An arginine in a surface loop gave this site its most distinctive feature, a positive charge set between a glycine and a proline. It belonged to the target, a phosphoribulokinase/uridine kinase domain-containing protein from Bacteroidota, and the binder was a nanobody of 114 residues. All the structures and binding outcomes described here were predicted by computer, and none was measured.

Target sequence: MEQHVKILALIGGSGSGKSTILNGLRKHFGERAAVLSLDNYYRPKSELPVDEHGETNFDLPQVINDVDLVRDIDTLRAGRPIALDTYTYNRDVMQSEKIIIAPAEWLVVEGLFAMAYPAMEERIDLLGYIDAPAEVRLQRRIERDGMERGYTEDEVRYQWRNHVRPADIAHIEPWKDKANVVVDNTDHWQAGLEALIAKMEDE

Starting nanobody: QVQLVESGGGLVQAGGSLRLSCAASGSISKIYVMGWYRQAPGKQRELVAAIDIDGKALYADSVKGRFTLSRDNAKNTVYLQMNSLKPEDTAVYYCNVFSGKPYWGQGTQVTVSS

Co-folded model of the target and the binder:
């Protein structure tokens, strides 16, 4: 199997601002980079674990169809395009649109749990970790989830305490010390983005 | 060095057809994917159709059923047959090939008048 596609995993805890860094990468690399978001690989809600209070937990590695993710990555690495369903929720209705992703010099695999699967770990050329203090990340999430999803602050704090922080500690934060680049996205992310780009261009 | 030569764009009435072609030449060892992107003014470039070395084609939902992509591996040429054209298909169409890295054509204008 010829390996013409280099793979960046881009992770960070909820509210770390991965989208800011991802947008910077898109501006710099353009069509030299393809992006796969783990958001497009969520299993159906009916298959997801439910916590002791009856609340669905979206913050566990098992919520991602990692088999399909790895298959699509291997297809792209073999020089073949994939078709990918993208999803938009409108209340309880999921709508999907199929897009095509072609191989590129880089494949950016972004999501909370991109490094939580041994098969993914085996395939990664670079790891970027997007960092911000937990307090900052919680506040960002309260603001965004309230506006975009209609969650109350109490609901976001429940999810943070019971789902998000346990997943951070168990599955995300342990990767910080192993990252090739750590980007501090508290206030001044541009220097971290430039360092990540430089590392990718050197690869 | 890889060169892409595009042809077939132009002005057409809604409901009409155009056929785009793109020939790749130069120092190129293996073309894994050939395809077409398009970019309308003020919009992001989108991949509309791609075909792998075995001739399996994939299409964006916006063109599926109206566009047909084929490739001739002996000539390193890709063809996009565009039928039932709509004004929203108006864009610059860019040929793209992947052979270890992406290569791009200069683009050809397709304009569909209502």
């Amino acid at each position: 199997m010829e390996q013409h596609v280099k793979i960046l995993a881009l992770i960070g805890g909820s509210g770390s601002g991965k989208s800011t860094i991802l947008n910077g990468l898109r501006k710099h690399f353009g069509e030299r980079a393809a992006v796969l978001s783990l958001d497009n690989y969520y299993r159906p809600k009916s298959e997801l674990p439910v916590d002791e209070h009856g609340e669905t937990n979206f913050d566990l590695p098992q919520v991602i169809n990692d088999v399909d993710l790895v298959r699509d990555i291997d297809t792209l690495r073999a020089g073949r395009p994939i078709a990918l369903d993208t999803y938009t929720y409108n209340r309880d209705v999921m709508q999907s649109e199929k897009i095509i992703i072609a191989p590129a010099e880089w494949l950016v695999v972004e999501g909370l749990f991109a490094m939580a699967y041994p098969a993914m770990e085996e395939r990664i050329d670079l790891l970027g970790y997007i960092d911000a203090p937990a307090e900052v990340r919680l506040q960002r999430r309260i603001e965004r989830d309230g506006m975009e999803r209609g969650y109350t602050e109490d609901e976001v704090r429940y999810q943070w305490r019971n789902h998000v922080r346990p997943a951070d500690i168990a599955h995300i934060e342990p990767w910080k010390d192993k990252a090739n680049v750590v980007v501090d996205n508290t206030d001044h992310w541009q220097a971290g983005l430039e360092a990540l780009i430089a590392k990718m261009e050197d690869e | 060095q890889v060169q892409l030569v595009e042809s077939g764009g132009g002005l057409v009435q809604a409901g009409g057809s155009l056929r785009l072609s793109c020939a790749a030449s130069g120092s190129i060892s293996k073309i894994y994917v050939m395809g077409w992107y398009r970019q309308a003014p003020g919009k992001q470039r989108e991949l509309v159709a791609a075909i792998d070395i075995d001739g399996k084609a994939l299409y964006a939902d916006s063109v599926k059923g109206r566009f047909t992509l084929s490739r001739d591996n002996a000539k390193n040429t890709v063809y996009l047959q565009m039928n039932s054209l709509k004004p929203e298909d108006t864009a610059v169409y860019y040929c793209n090939v992947f052979s270890g890295k992406p290569y791009w054509g200069q683009g050809t204008q397709v304009t569909v008048s209502s």

Residues are numbered sequentially along each chain, without an antibody numbering scheme. The arginine, Arg80, formed salt bridges with the binder's Asp52 and Asp54. The rest of the site consisted mainly of the target's neighbouring residues from Gly79 to Ala83, a stretch from Lys98 to Glu105, and His4 and Val5. Each variant was built on the working design, the best one found up to that point, and compared with it.

The first variant combined Asp52Asn in CDR2 with Phe98Asn in CDR3. Asp52 had paired with the target's Arg80, while Phe98 had rested against its His4, Val5, Pro103 and Ala104. Predicted affinity was much lower, and no reliable binding pose emerged. Losing a charge, a broad nonpolar surface or both may have been responsible, and the starting nanobody remained the working design.

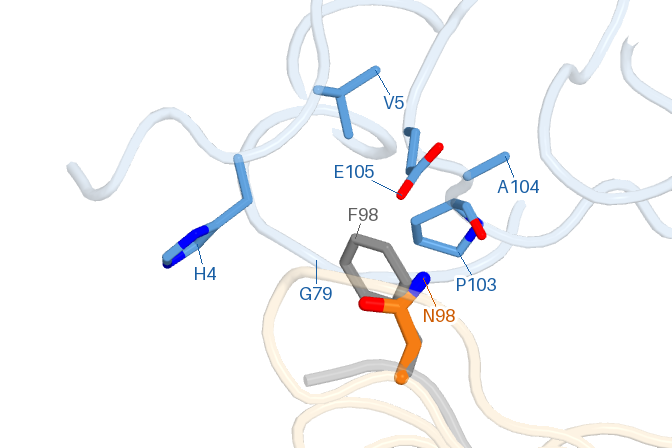
Phe98Asn is overlaid on the earlier pose near the target's His4, Val5, Pro103 and Ala104, with the old side chain gray, the new one orange and target residues blue. Throughout, dashed lines are the polar contacts of just the one model drawn; the description keeps to bonds found in a majority of the models.

Next came Lys30Ile in CDR1 and Pro102Asn in CDR3. Lys30 had made no consistent contact with the target, whereas Pro102 had lain against its Glu105. The modelled interface improved, and both mutations were carried forward. Ile30 also stayed clear of the target, and Asn102 only grazed its Glu31, Pro103, Ala104 and Glu105. Such light contacts did not explain the gain, which could not be assigned to either mutation alone.

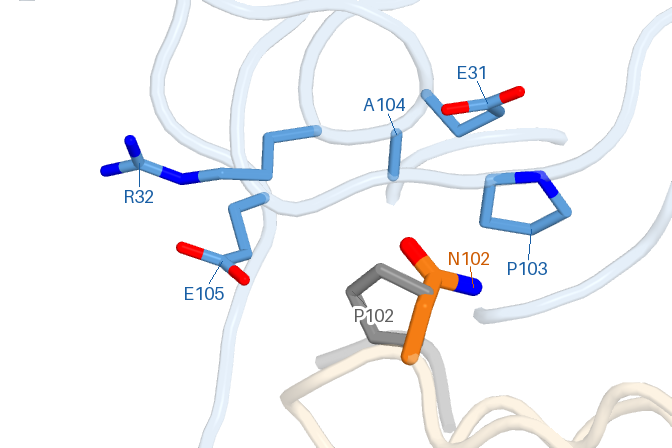
Pro102Asn is shown beside the target's Glu31, Pro103, Ala104 and Glu105.

Val33Lys in CDR1 was paired with Leu58Phe in CDR2. In the new working design, Val33 touched the target's Pro103, and Leu58 lay across its Pro81, Ile82, Ala83 and Ile100. The modelled interaction became far weaker, leaving no trustworthy pose. Lysine brought a long, charged chain to a nonpolar contact, and the rigid phenyl ring may have fitted poorly where leucine had sat.

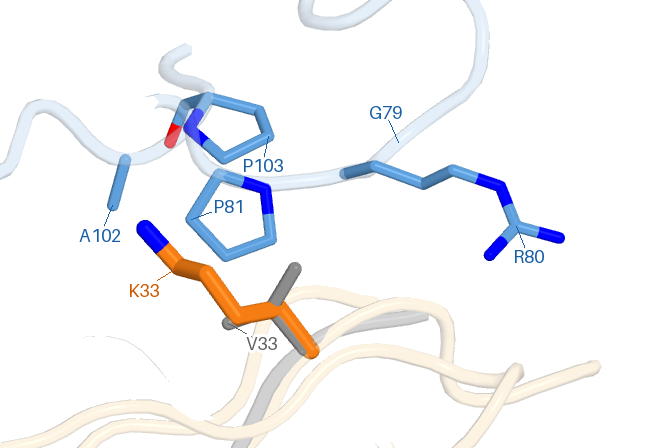
Val33Lys is overlaid on the earlier pose near the target's Gly79, Arg80, Pro81 and Pro103.

Asp54Ile and Phe98Tyr altered the second partner of the target's Arg80 and the ring that covered its Val5, Pro103 and Ala104. This variant came out far behind in the prediction and could not be placed with confidence. Isoleucine could not form a salt bridge, which may have been enough, although tyrosine's added hydroxyl could also have been awkward against a nonpolar patch.

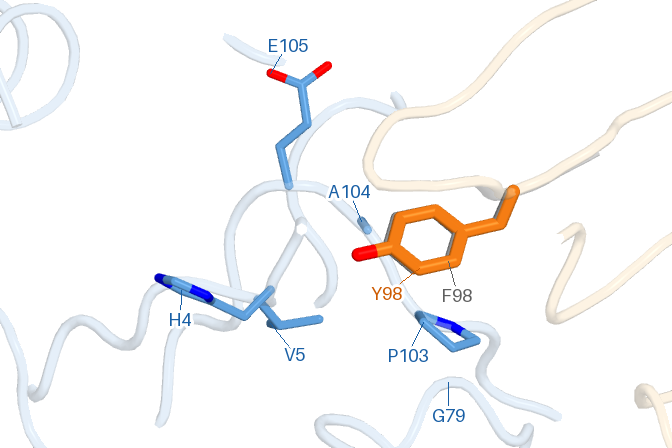
Phe98Tyr is overlaid on the earlier pose near the target's Val5, Pro103 and Ala104.

Gly100His and Asn102Arg both lay in CDR3. Gly100 had brushed the target's Gln3 and Glu105, and Asn102 had made its light contacts around Glu31 and Glu105. The predicted effect was strongly negative, with no dependable pose. Nearby glutamates had offered arginine possible partners, but no benefit appeared. Glycine allows backbone angles that other residues resist, so replacing it may have distorted the loop.

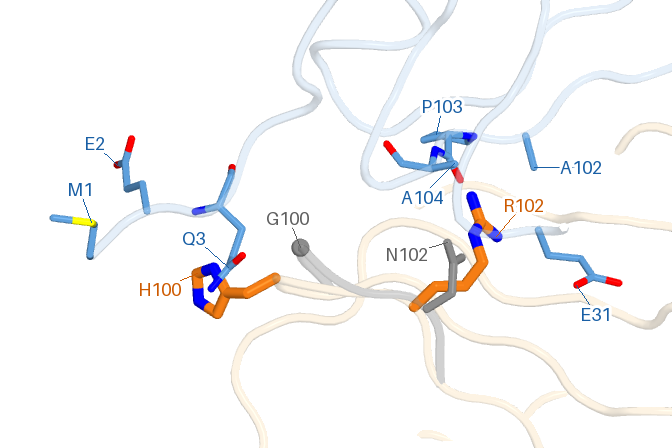
Asn102Arg and Gly100His are overlaid on the earlier pose near the target's Gln3, Glu31 and Pro103.

Val33Ala shortened the side chain touching the target's Pro103, while Tyr59Trp enlarged a CDR2 residue that had just reached its Ile100. The modelled interface deteriorated sharply. Ala33 lost Pro103 and only skimmed the target's Gly79, and Trp59 made no lasting contact. The binder's Phe98 gained a contact with Gly79, but this did not compensate. Alanine was perhaps too small to fill the space beside the proline.

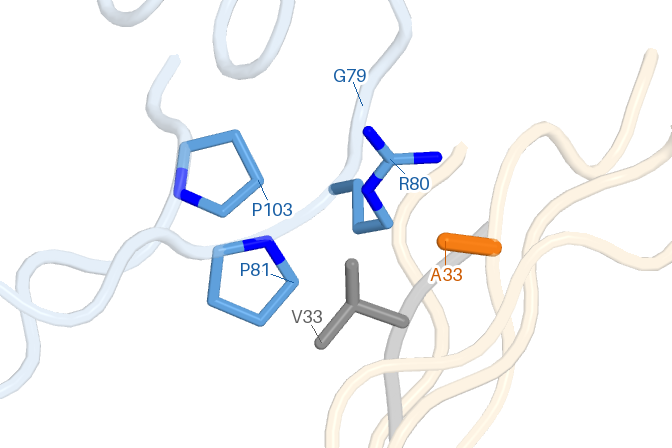
Val33Ala is shown with the target's Gly79, Arg80, Pro81 and Pro103.

Asp54Glu lengthened one of the acids paired with the target's Arg80, and Asn102Ala removed the amide lying near its Pro103 and Glu105. Predicted affinity was far lower, and the pose became uncertain. Because the negative charge was preserved, the result suggested that either the reach of the acid or the polar group at binder position 102 mattered.

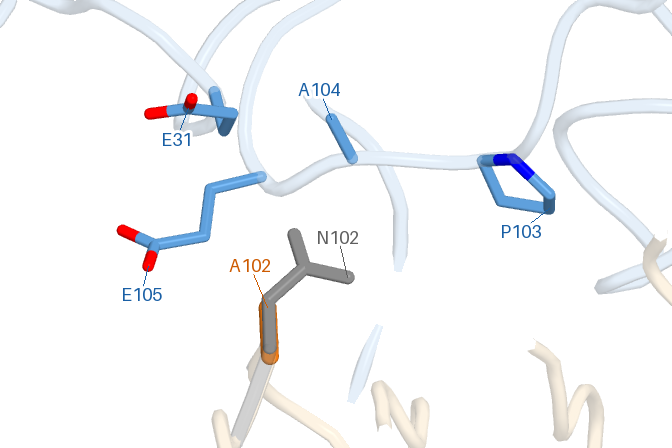
Asn102Ala is overlaid on the earlier pose near the target's Glu31, Pro103, Ala104 and Glu105.

Phe98Leu and Gly100Leu placed two leucines in CDR3, replacing the ring on the target's Val5, Pro103 and Ala104 and the glycine near its Gln3. The pair fell well behind in the prediction, without a credible pose. Leucine kept position 98 nonpolar but lacked a flat aromatic face, and at position 100 it may have crowded or stiffened the loop.

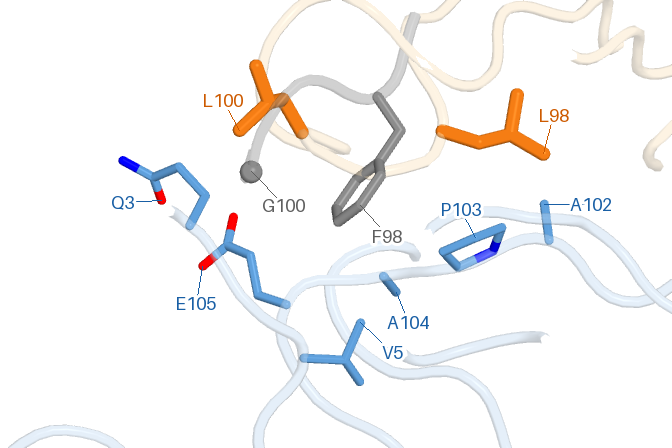
Phe98Leu and Gly100Leu are overlaid on the earlier pose near the target's Gln3, Val5, Pro103 and Ala104.

Gly100Leu was then combined with Leu58Ser, changing both the glycine at the edge of the interface and the leucine spanning the target's Pro81, Ile82, Ala83 and Ile100. The modelled interaction was much weaker, and no convincing complex formed. Serine was probably too small and polar to cover that hydrophobic patch, though the loss of the glycine could equally have been responsible.

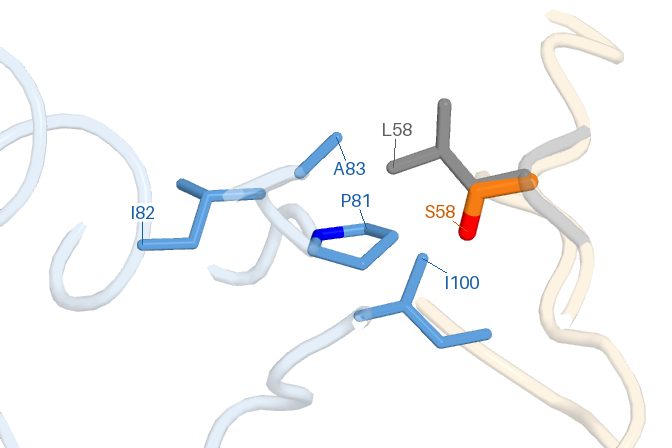
Leu58Ser is overlaid on the earlier pose near the target's Pro81, Ile82, Ala83 and Ile100.

Ser99Tyr and Gly100Ser changed adjacent CDR3 residues. Ser99 had no regular partner on the target, and Gly100 only approached its Gln3 and Glu105. The predicted effect was large and negative, and the binder's placement was unreliable. So few contacts were at stake that they could hardly explain the loss, leaving altered loop shape as a plausible cause.

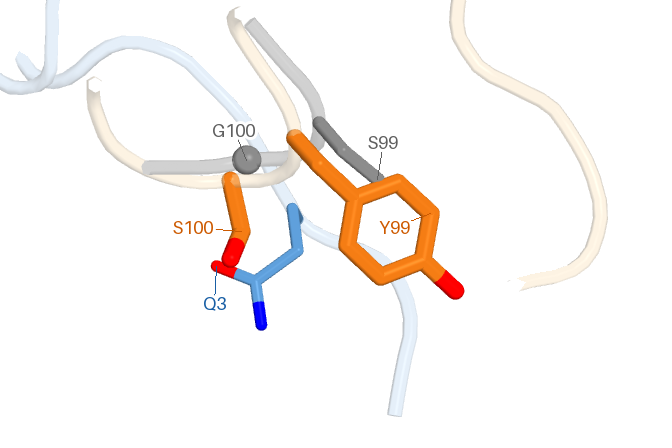
Gly100Ser and Ser99Tyr are overlaid on the earlier pose near the target's Gln3.

In CDR1, Tyr32Gly and Val33Arg replaced the residues resting on the target's Gly79 and Pro103, respectively. The variant finished far behind in the prediction, with no well-defined pose. Glycine left no side chain to cover Gly79. Arginine, like lysine before it, put a long cation close to the target's Arg80, where crowding and repulsion were both possible.

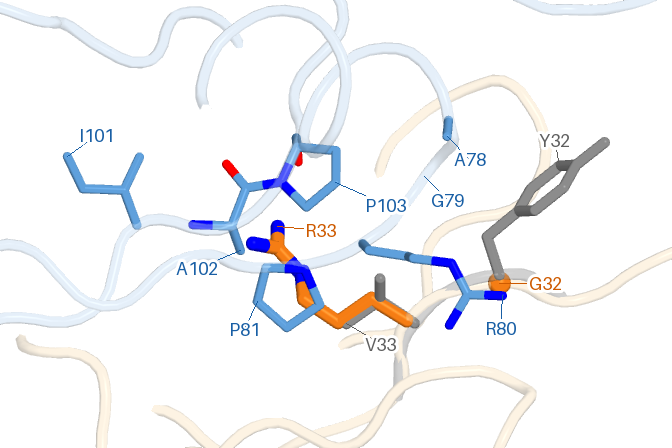
Val33Arg and Tyr32Gly are overlaid on the earlier pose near the target's Gly79, Arg80 and Pro103.

Ala50Ile enlarged a CDR2 residue in contact with the target's Pro81, and Phe98Ser removed the ring from its Val5, Pro103 and Ala104. The modelled interface deteriorated severely, and no pose could be trusted. Isoleucine may have overfilled a space suited to a methyl group, while serine would have left the nonpolar patch largely uncovered.

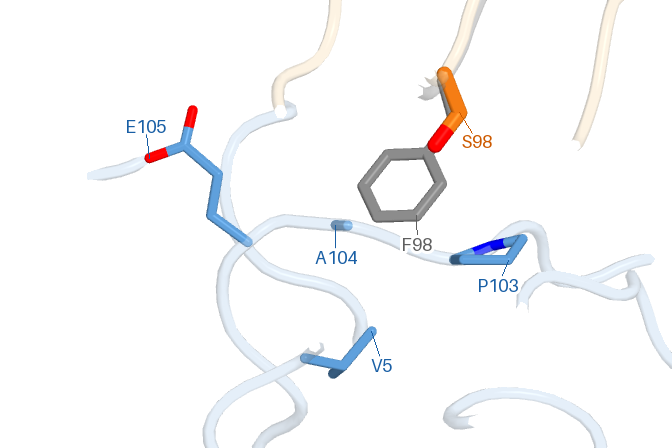
Phe98Ser is overlaid on the earlier pose near the target's Val5, Pro103 and Ala104.

Val33Ile and Asp52Glu each added a single carbon, one to the residue touching the target's Pro103 and the other to an acid bridged to its Arg80. Predicted affinity dropped a long way, and the complex lost its reliable pose. Both mutations preserved chemical character, which suggested a tight limit on side-chain size in at least one of these positions.

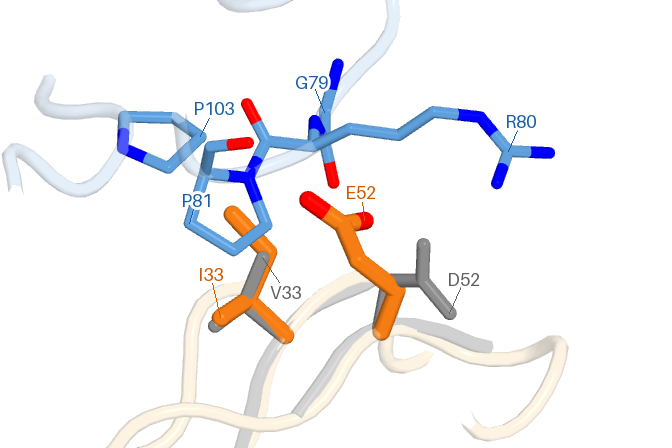
Val33Ile and Asp52Glu are overlaid on the earlier pose near the target's Arg80, Pro81 and Pro103.

Tyr32Arg exchanged the ring on the target's Gly79 for a cation, and Asn102Ser shortened the residue skirting its Pro103 and Glu105. The modelled interaction weakened greatly, yielding no secure pose. Arginine may have been a poor cover for the glycine, or serine too short to stand in for asparagine.

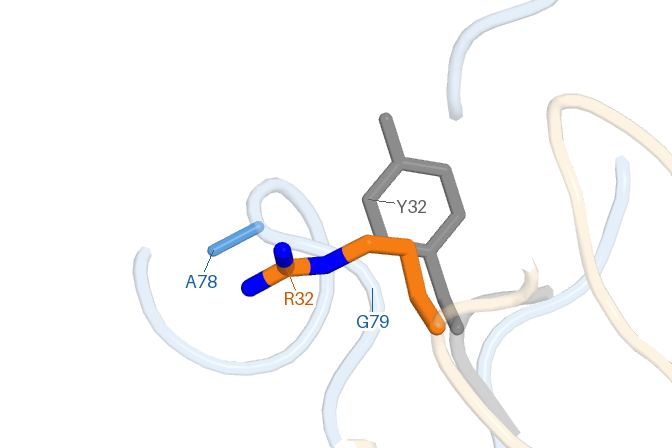
Tyr32Arg is shown beside the target's Ala78 and Gly79.

Tyr32Leu and Val33Thr revisited the two CDR1 residues lying on the target's Gly79 and Pro103. Predicted affinity was higher, and this variant became the working design. Leu32 touched the target's His4 as well as Gly79. Thr33 formed a hydrogen bond to the backbone of Gly79 and nestled against Pro81 and Pro103. Elsewhere in the binder, Asp52 added close packing to its salt bridge with Arg80, and Phe98 reached His4 and Gly79.

Threonine is about the size of valine but carries a hydroxyl, so it probably supplied the hydrogen bond without crowding the prolines. Leucine may have helped by offering a more compact nonpolar surface than tyrosine, but the two contributions were not separated.

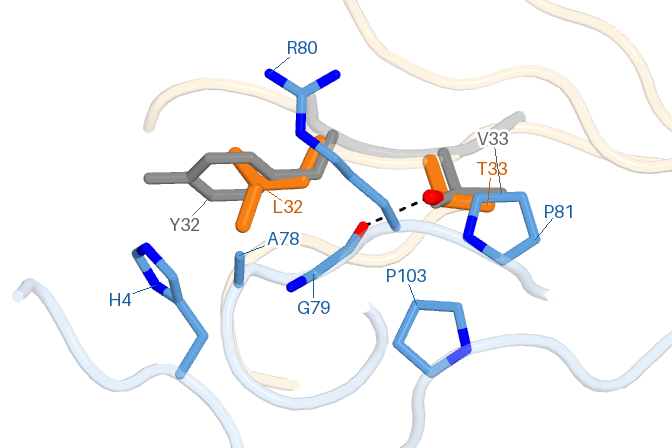
Val33Thr and Tyr32Leu are shown with the target's His4, Gly79, Pro81 and Pro103.

Thr33Ile and Asp52Ser were made on this new background. Thr33 had bonded to the target's Gly79 backbone and touched its Pro81 and Pro103, while Asp52 had engaged Arg80. The predicted effect was heavily negative, and no reliable pose remained. Isoleucine could not make the hydrogen bond, nor serine the salt bridge, so the loss probably reflected one or both of these missing polar interactions.

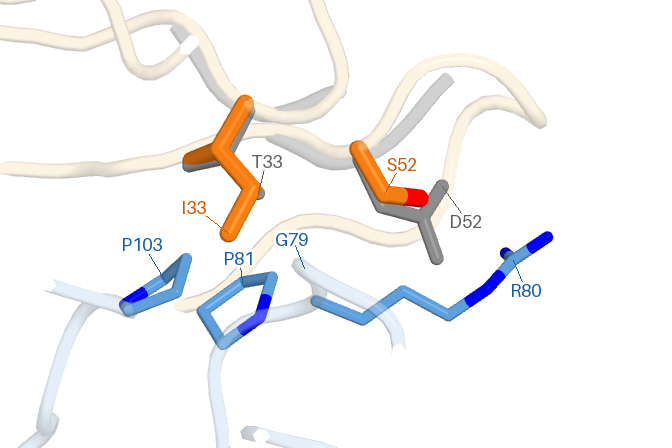
Thr33Ile and Asp52Ser are overlaid on the earlier pose near the target's Gly79, Arg80, Pro81 and Pro103.

Asp52Tyr and Asp54Trp replaced both acidic partners of the target's Arg80 with aromatic residues. The variant came out far behind in the prediction and could not be positioned convincingly. Aromatic rings can stack against arginine, but here they apparently could not substitute for two short, charged side chains.

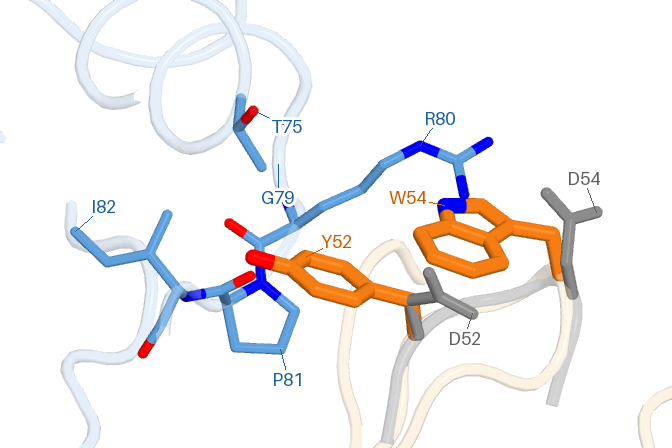
Asp52Tyr and Asp54Trp are overlaid on the earlier pose near the target's Gly79, Arg80 and Pro81.

The best design overall carried Lys30Ile, Tyr32Leu, Val33Thr and Pro102Asn. It came out far ahead of the starting nanobody in the prediction, with a confidently modelled interface in which Asn102 also formed a hydrogen bond to the backbone of the target's Pro103.

Final nanobody: QVQLVESGGGLVQAGGSLRLSCAASGSISIILTMGWYRQAPGKQRELVAAIDIDGKALYADSVKGRFTLSRDNAKNTVYLQMNSLKPEDTAVYYCNVFSGKNYWGQGTQVTVSS

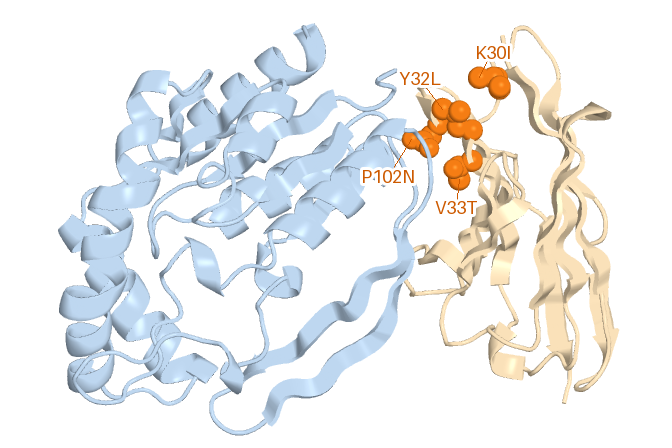
The whole final complex is shown with the target pale blue, the binder pale orange and the side chains that differ from the start as orange spheres.

For this target, the predictions favored short acids, the binder's Asp52 and Asp54, facing Arg80. Beside them they favored a compact residue with a hydroxyl, Thr33, bonded to the target's Gly79 backbone, with nonpolar Leu32 covering its Gly79 and His4. Two hydrophobic patches carried much of the remaining interface. The binder's Phe98 covered the one around the target's Val5, Pro103 and Ala104, and Leu58 covered the one from Pro81 to Ala83 and Ile100, supported by little Ala50. Framework residues Leu47, Asp61 and Trp104 added contacts that were never varied.

The predictions also favored keeping Gly100 and Asn102 in CDR3. They argued against lengthening or neutralizing the aspartates, placing cations at binder positions 32 or 33, enlarging or shrinking residue 33, and replacing Phe98 or Leu58. Because every variant carried two mutations, these preferences remained inferences from paired changes.